Substitutions in a minibinder against a Colwellia DUF4258 protein

The starting design is a 78-residue minibinder that sits with three strands against its target, a DUF4258 domain-containing protein from Colwellia.

Target sequence: MYTNHALVRMQQRAISQSTIEALLEFGEIEFHRGCEVFSLRKSICKKLIKLKIISKSLFEKLNGTYVIMKGDLVITVGHRYRRFKRSRK

Starting design: MKELRELLEEKFKDRFEFESSSSGRFSYSKGKNQYALRVIKIKGKLVLWSAAATPDAKNESLFKEFISAVEEFIKEEN

In silico complex, binder last:
């Protein structure tokens, strides 16, 4: 289930529902401000590709993307050190 | 995964608040301390994919007991 905030961030940051579902299925969990943060390290993504569990194209979408959960609720989504920060300057 | 959820709830019901469970994701809290596990199935076998706790909880015996119970379940199911 998604908050309105999470839906807005998905659109703003071009993060698909399929990308989020993959993070929730295969992501590692960290705690931040009382919420669960799901993300995948690059090394783990490469392992999943070798095992043929995810595609190379899905890896490119997952790389640097995170999901923040509270219980069963998606609170927000984003990119860690967003690529557009480097594109900005 | 329903069986693992039921096991964890029965074994730890007095020591944790059970926050959520879906498809091998298990979240718990005790006061300010939070714990989460992710169990997934790879090639038909269960794997403890991720285990996390808030910083103050990482070294507590309760977290280790929780992990051990999950690992024992996985061993028996595989």
């Amino acid at each position: 289930m998604y908050t309105n905030h999470a839906l807005v961030r998905m659109q703003q940051r071009a993060i698909s529902q399929s990308t989020i579902e993959a993070l929730l299925e295969f992501g590692e969990i960290e705690f931040h401000r009382g919420c669960e943060v799901f993300s995948l390290r690059k090394s783990i993504c490469k392992k999943l590709i070798k095992l043929k569990i995810i595609s190379k194209s899905l890896f490119e979408k997952l790389n640097g993307t995170y999901v923040i959960m509270k219980g069963d609720l998606v609170i927000t989504v984003g990119h860690r050190y967003r690529r557009f920060k480097r594109s900005r300057k | 995964m329903k069986e693992l959820r039921e096991l964890l709830e029965e074994k730890f019901k007095d020591r944790f608040e059970f926050e959520s469970s879906s498809s091998g994701r298990f979240s718990y809290s005790k006061g300010k301390n939070q714990y989460a596990l992710r169990v997934i199935k790879i090639k038909g076998k269960l794997v403890l994919w991720s285990a996390a706790a808030t910083p103050d909880a990482k070294n507590e015996s309760l977290f280790k007991e929780f992990i051990s119970a999950v690992e024992e379940f996985i061993k028996e199911e595989n």

On the binder's first strand, R25 and S27 meet target E36, and R25 also reaches target D72. Along the second, Q34 and A36 lie against target F31, R38 hydrogen-bonds to the target backbone, and I40 and I42 touch target F26 and I53, respectively. The third sets W49 among target F26, I44 and L48, with S50 and A52 beside target I29.

All structures and outcomes here are computed predictions, untested by experiment. Each mutant is built from and compared with the parent sequence, meaning the best design so far.

1. How does S20P/A52G fare against the target compared with the parent sequence? It is predicted to fare worse. Binder A52, on the third strand, rests against target I29 and F31, while loop residue S20 only grazes target G71 and D72. The mutant has no reliable docked arrangement. Glycine removes a packing methyl group and proline restricts the loop, so either could be responsible.

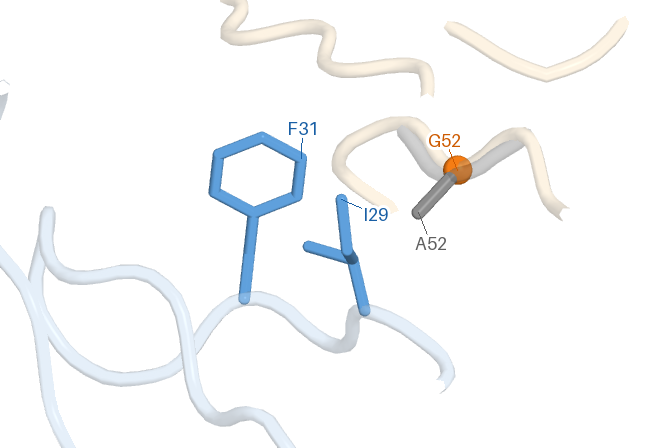
A52G beside target I29 and F31, with the old side chain gray, the new one orange and target residues blue. Each close-up shows one of several predicted models, with close polar atoms joined by dashes; the text follows the consensus of the predictions, so the two can differ.

2. Would you regret ordering R38K/E60D, as far as binding goes? No, predicted binding improves. Lysine on the binder's second strand keeps arginine's hydrogen bonds to the backbone of target L24 and E25, still packs against E25, and adds contact with target I29. Its slimmer tip may fit better here. Loop position 60 has no lasting target contact either way. Both substitutions enter the parent sequence.

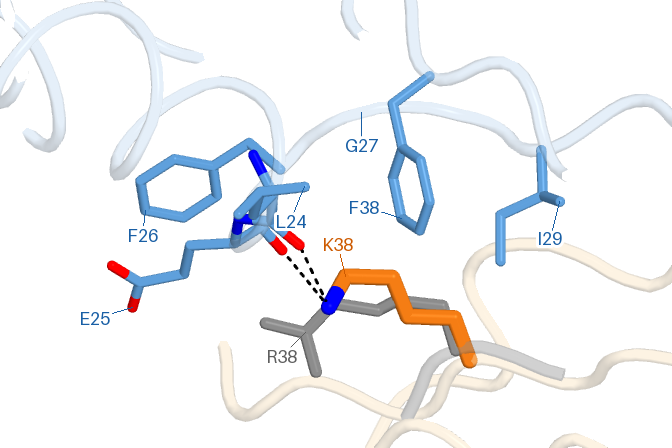
R38K with target L24, E25, F26, G27, I29 and F38.

3. Would you expect R25A/A52M to help the binder engage the target? No, it should hinder engagement severely. Binder R25 forms salt bridges with target E36 and D72, lies against target F38 and hydrogen-bonds to the backbone of target G71. Alanine lacks the charge and reach for this, while methionine may crowd target I29 and F31. The mutant cannot be placed with confidence, so these remain inferences.

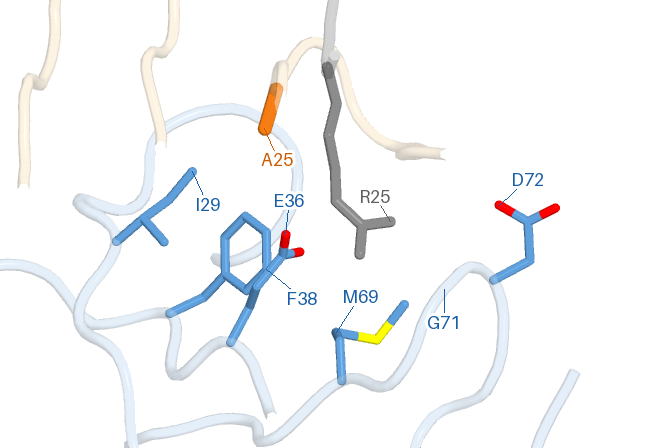
R25A with target I29, E36, F38, M69, G71 and D72.

4. Is F16V/S23K a neutral change for binding? No, it is predicted to be beneficial. Both positions lie in binder loops, and neither holds a steady contact with the target before or after, so the contacts do not explain the gain. Both substitutions are carried forward.

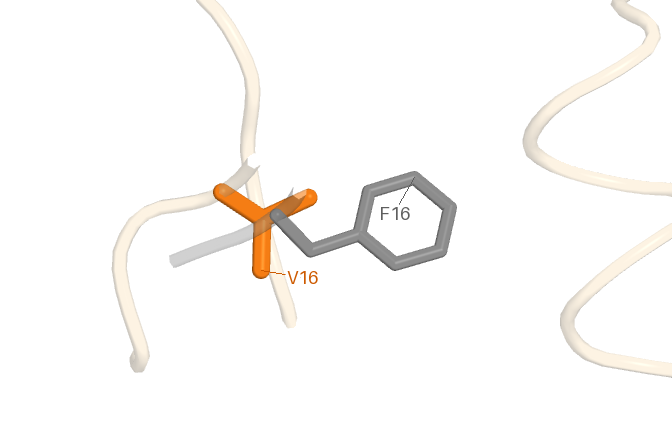
F16V, with no target residue close enough to draw.

5. How does S22T/R25D compare with the parent sequence? It fares worse in the prediction. Binder T22 rests on target D72, which serine only brushed. D25 still touches target F38, but gives up arginine's salt bridges and puts a negative charge near target E36, where repulsion is likely. Hydrogen bonds from binder S20 to target D72 and from binder Q34 to target G34 also disappear.

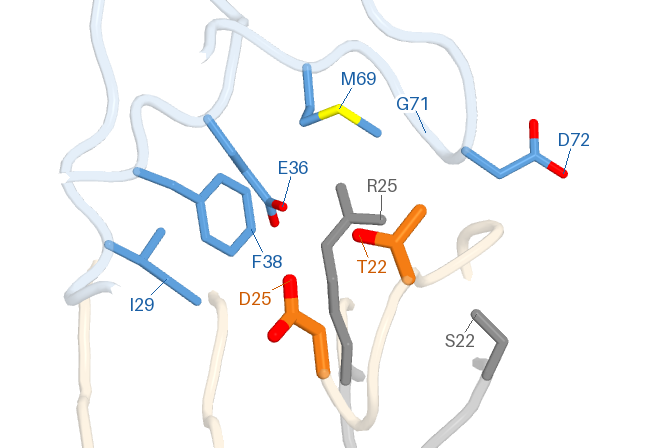
R25D and S22T with target I29, E36, F38, M69, G71 and D72.

6. Is I42V/S50N an order you would regret? Probably, since predicted binding gets worse. Binder V42 keeps the contact with target I53. On the third strand, N50 retains serine's hydrogen bond to the backbone of target I29 and adds packing against target E28 and I29. However, binder A36 loses target E36 and binder K38 loses target I29, suggesting that the larger side chain may shift the fit.

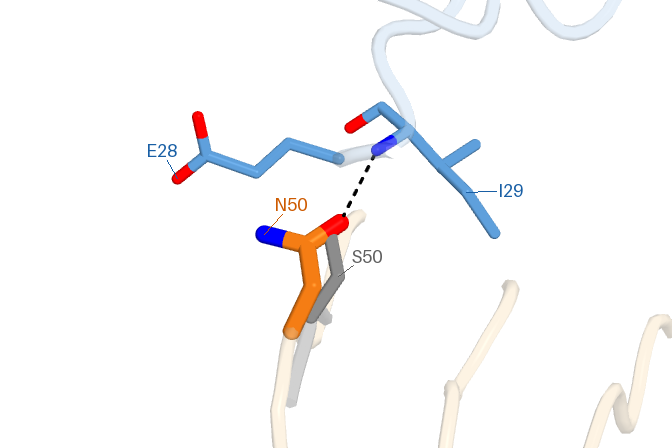
S50N with target E28 and I29.

7. Should E19F/K38R help the binder engage? No, it is expected to hinder engagement. Binder loop position 19 barely reaches the target as either residue. Restoring R38 preserves the hydrogen bonds to the backbone of target L24 and E25 but loses target I29, and binder A36 loses target E36. This agrees with mutant 2 in favoring lysine, although neither tests it alone.

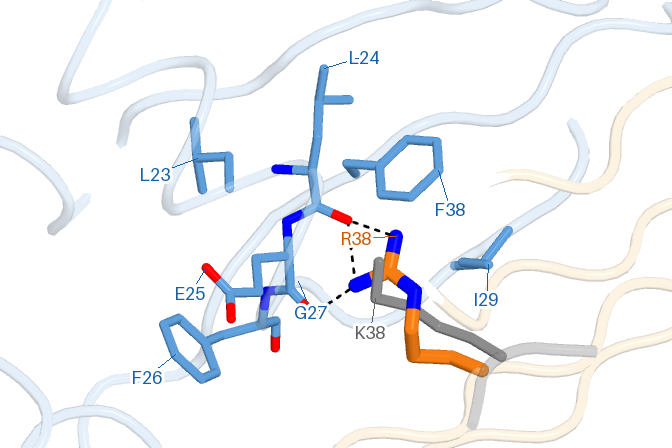
K38R with target L23, L24, E25, F26, G27, I29 and F38.

8. Is E19R/W49Y neutral for binding? No, it is predicted to be detrimental. Binder W49 spans a hydrophobic patch of target F26, I44 and L48. Tyrosine keeps the packing and backbone hydrogen bond with F26 but no longer reaches I44 or L48, and binder I40 loses F26. Since binder R19 only skims the target, the smaller ring is the likelier cause.

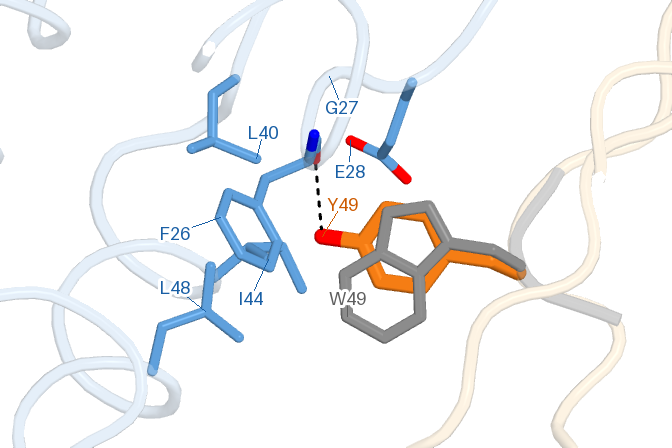
W49Y with target F26, G27, E28, L40, I44 and L48.

9. How does S27E/S50Y fare against the target? It is predicted to fare far worse. Binder E27 replaces a hydrogen bond to target E36 with a nearby like charge, and binder R25 loses its salt bridge to that residue. Binder Y50 lies across target G27, E28 and I29 but lacks serine's hydrogen bond to the I29 backbone. Added packing apparently cannot repay these polar losses.

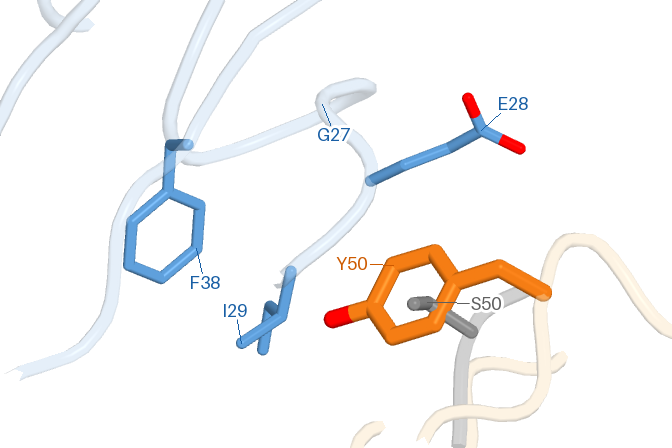
S50Y with target G27, E28, I29 and F38.

10. Would ordering Y35M/A53I be a cause for regret? Probably, as computed binding worsens. These positions, on the binder's second and third strands, make only glancing contact with target F31 before and after. Binder K38 loses its packing against target I29, but the local contacts do not show why.

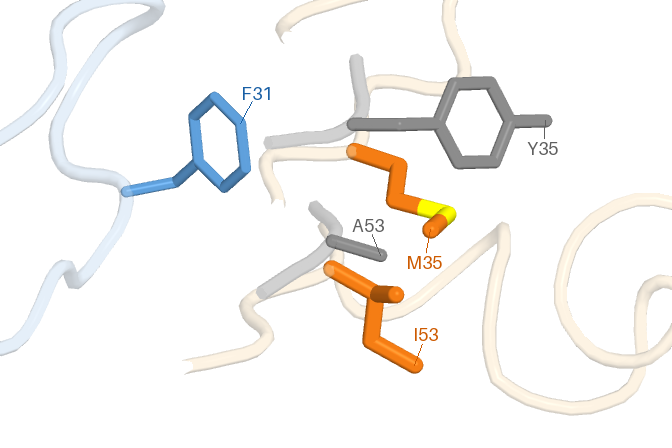
Y35M and A53I with target F31.

11. Would you expect K43F/A52P to aid engagement? No, it should hinder it. Binder loop residue F43 packs against target L51 as lysine does, and binder P52 still touches target I29 and F31, while binder A36 loses target E36. Proline lacks a backbone amide hydrogen and generally suits strands poorly, so it may distort the third strand.

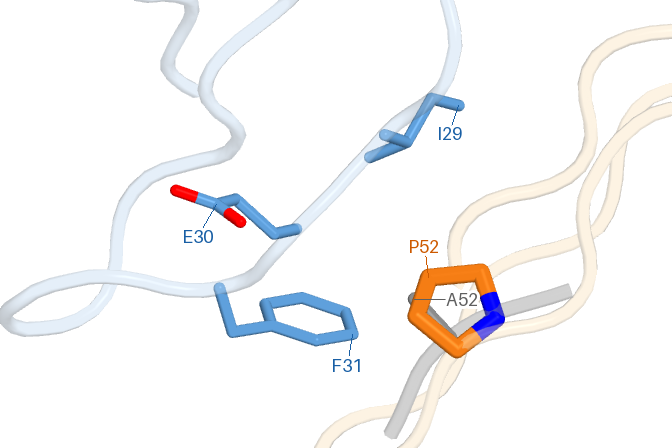
A52P with target I29, E30 and F31.

12. Is A52I/T54F a neutral change? No, the prediction is that it harms binding. Binder I52 adds target E30 to its contacts with I29 and F31, and F54, in the following loop, stays on target F31. Binder E19 gains a salt bridge to target K70, but binder A36 loses target E36. The extra bulk may hold the neighboring strand away from the target.

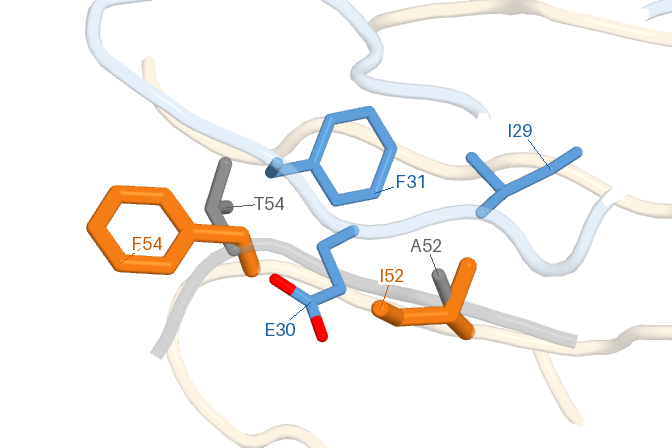
A52I and T54F with target I29, E30 and F31.

13. How does Y28F/K41R fare beside the parent sequence? It is predicted to fare better. Neither position, on the binder's first and second strands, contacts the target steadily before or after. Elsewhere, the hydrogen bond from binder S20 to target D72 gives way to bonds from both the backbone and side chain of binder S21. The benefit may therefore be indirect, through a better seated loop. Both substitutions join the parent sequence.

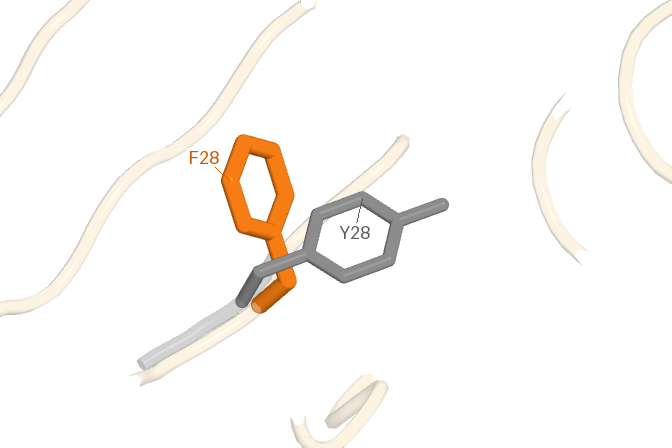
Y28F, with no target residue near enough to show.

14. Would you regret ordering S20K/R25Y? Very likely, because predicted binding gets far worse. Binder K20 remains at the fringe of the interface. Y25 packs against target I29 and F38 and hydrogen-bonds to target E36, but an uncharged ring cannot replace arginine's salt bridges. Binder S21 and S27 also lose their hydrogen bonds to target D72 and E36, respectively, suggesting that this polar network holds together as a unit.

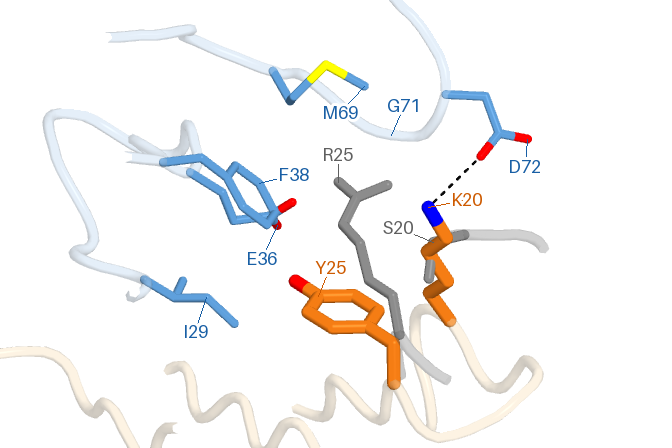
R25Y and S20K with target I29, E36, F38, M69, G71 and D72.

15. Should S20N/Q34S help the binder engage the target? No, predicted engagement seems about the same. Binder S34, on the second strand, keeps target F31 but drops glutamine's contacts with target G34, and binder R25 loses its salt bridge to target D72. In possible compensation, binder N20 settles against target G71 and binder K38 gains a hydrogen bond to the backbone of target G27. The parent sequence stays as it is.

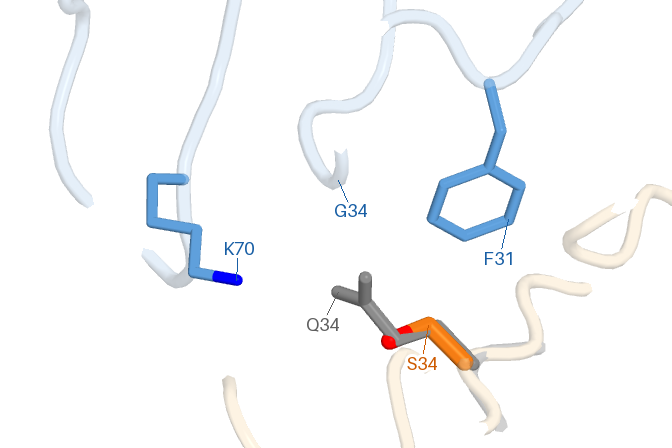
Q34S with target F31, G34 and K70.

16. Is R25H/S50R neutral for binding? No, it is computed to be detrimental. Binder H25 hydrogen-bonds to target E36 and touches target F38, but this shorter, mostly uncharged residue makes no salt bridge. Binder R50 rests on target E28 and forfeits the hydrogen bond to the backbone of target I29. Binder S20 and S22 replace S21 in bonding to target D72, apparently without making up the loss.

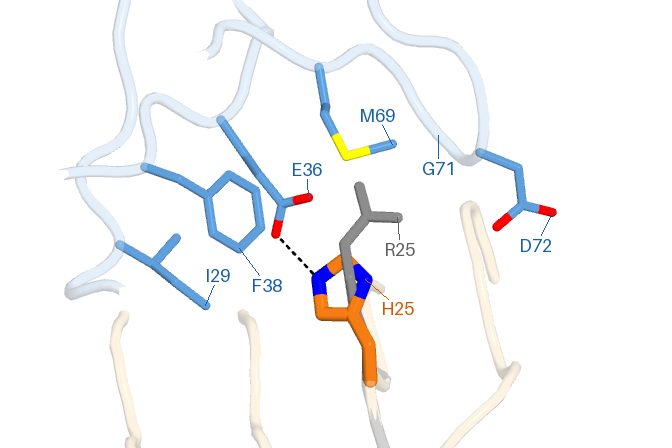
R25H with target I29, E36, F38, M69, G71 and D72.

17. How does S27A/I40F fare relative to the parent sequence? It is predicted to fare far worse. Without a hydroxyl, binder A27 cannot hydrogen-bond to target E36. Binder F40 packs against target F26 as isoleucine does, while binder S21 yields target D72 to S20 and binder R25 loses target M69. The missing hydroxyl is a plausible cause, though the larger ring may contribute.

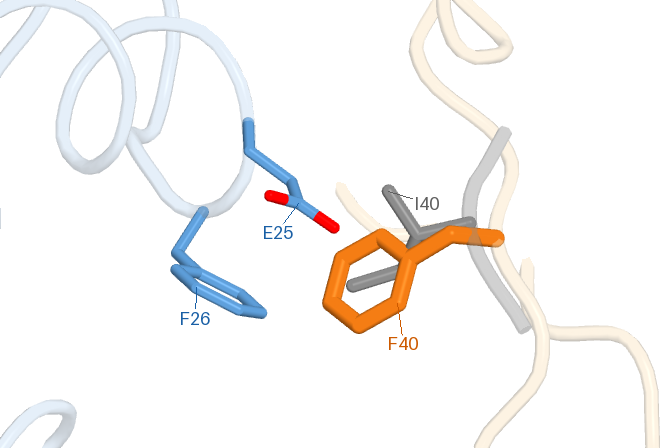
I40F with target E25 and F26.

The best design is mutant 13, which carries F16V/S23K/Y28F/R38K/K41R/E60D. It is predicted to bind far better than the starting design, with a confidently modelled interface.

Final design: MKELRELLEEKFKDRVEFESSSKGRFSFSKGKNQYALKVIRIKGKLVLWSAAATPDAKNDSLFKEFISAVEEFIKEEN

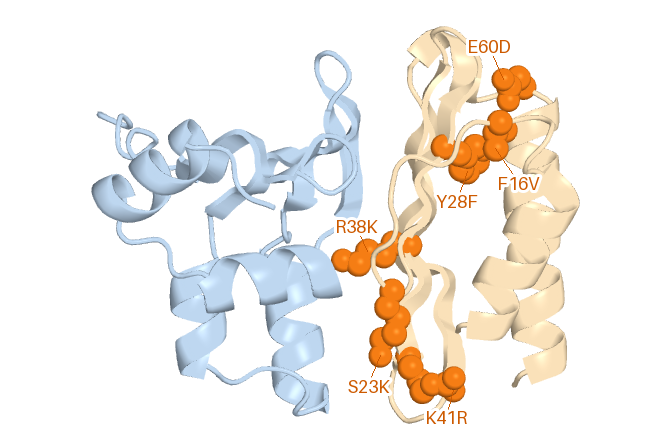
The whole final complex, with the target pale blue, the binder pale orange and side chains that differ from the start as orange spheres.

Because every mutant pairs two substitutions, preferences at single positions are inferences. At target E36 and D72, the predictions favor a long, positive side chain supported by small hydrogen-bond donors: binder R25, S27 and S21. Every mutant that replaces R25 or S27 does worse. Along the target's strand at I29 and F31, they favor small residues, with binder S50 bonding to the backbone and A36 and A52 packing closely, flanked by Q34 and T54. Binder position 34 appears to tolerate serine.

At target F26, I44 and L48, the predictions favor the broad ring of binder W49, with I40 and I42 supplying aliphatic packing nearby. At binder position 38 they lean toward lysine, which bonds to the backbone of target L24 and E25 while touching target I29. They argue against negative charge facing target E36, a smaller ring at binder position 49, larger side chains at 50 or 52, and glycine or proline at 52.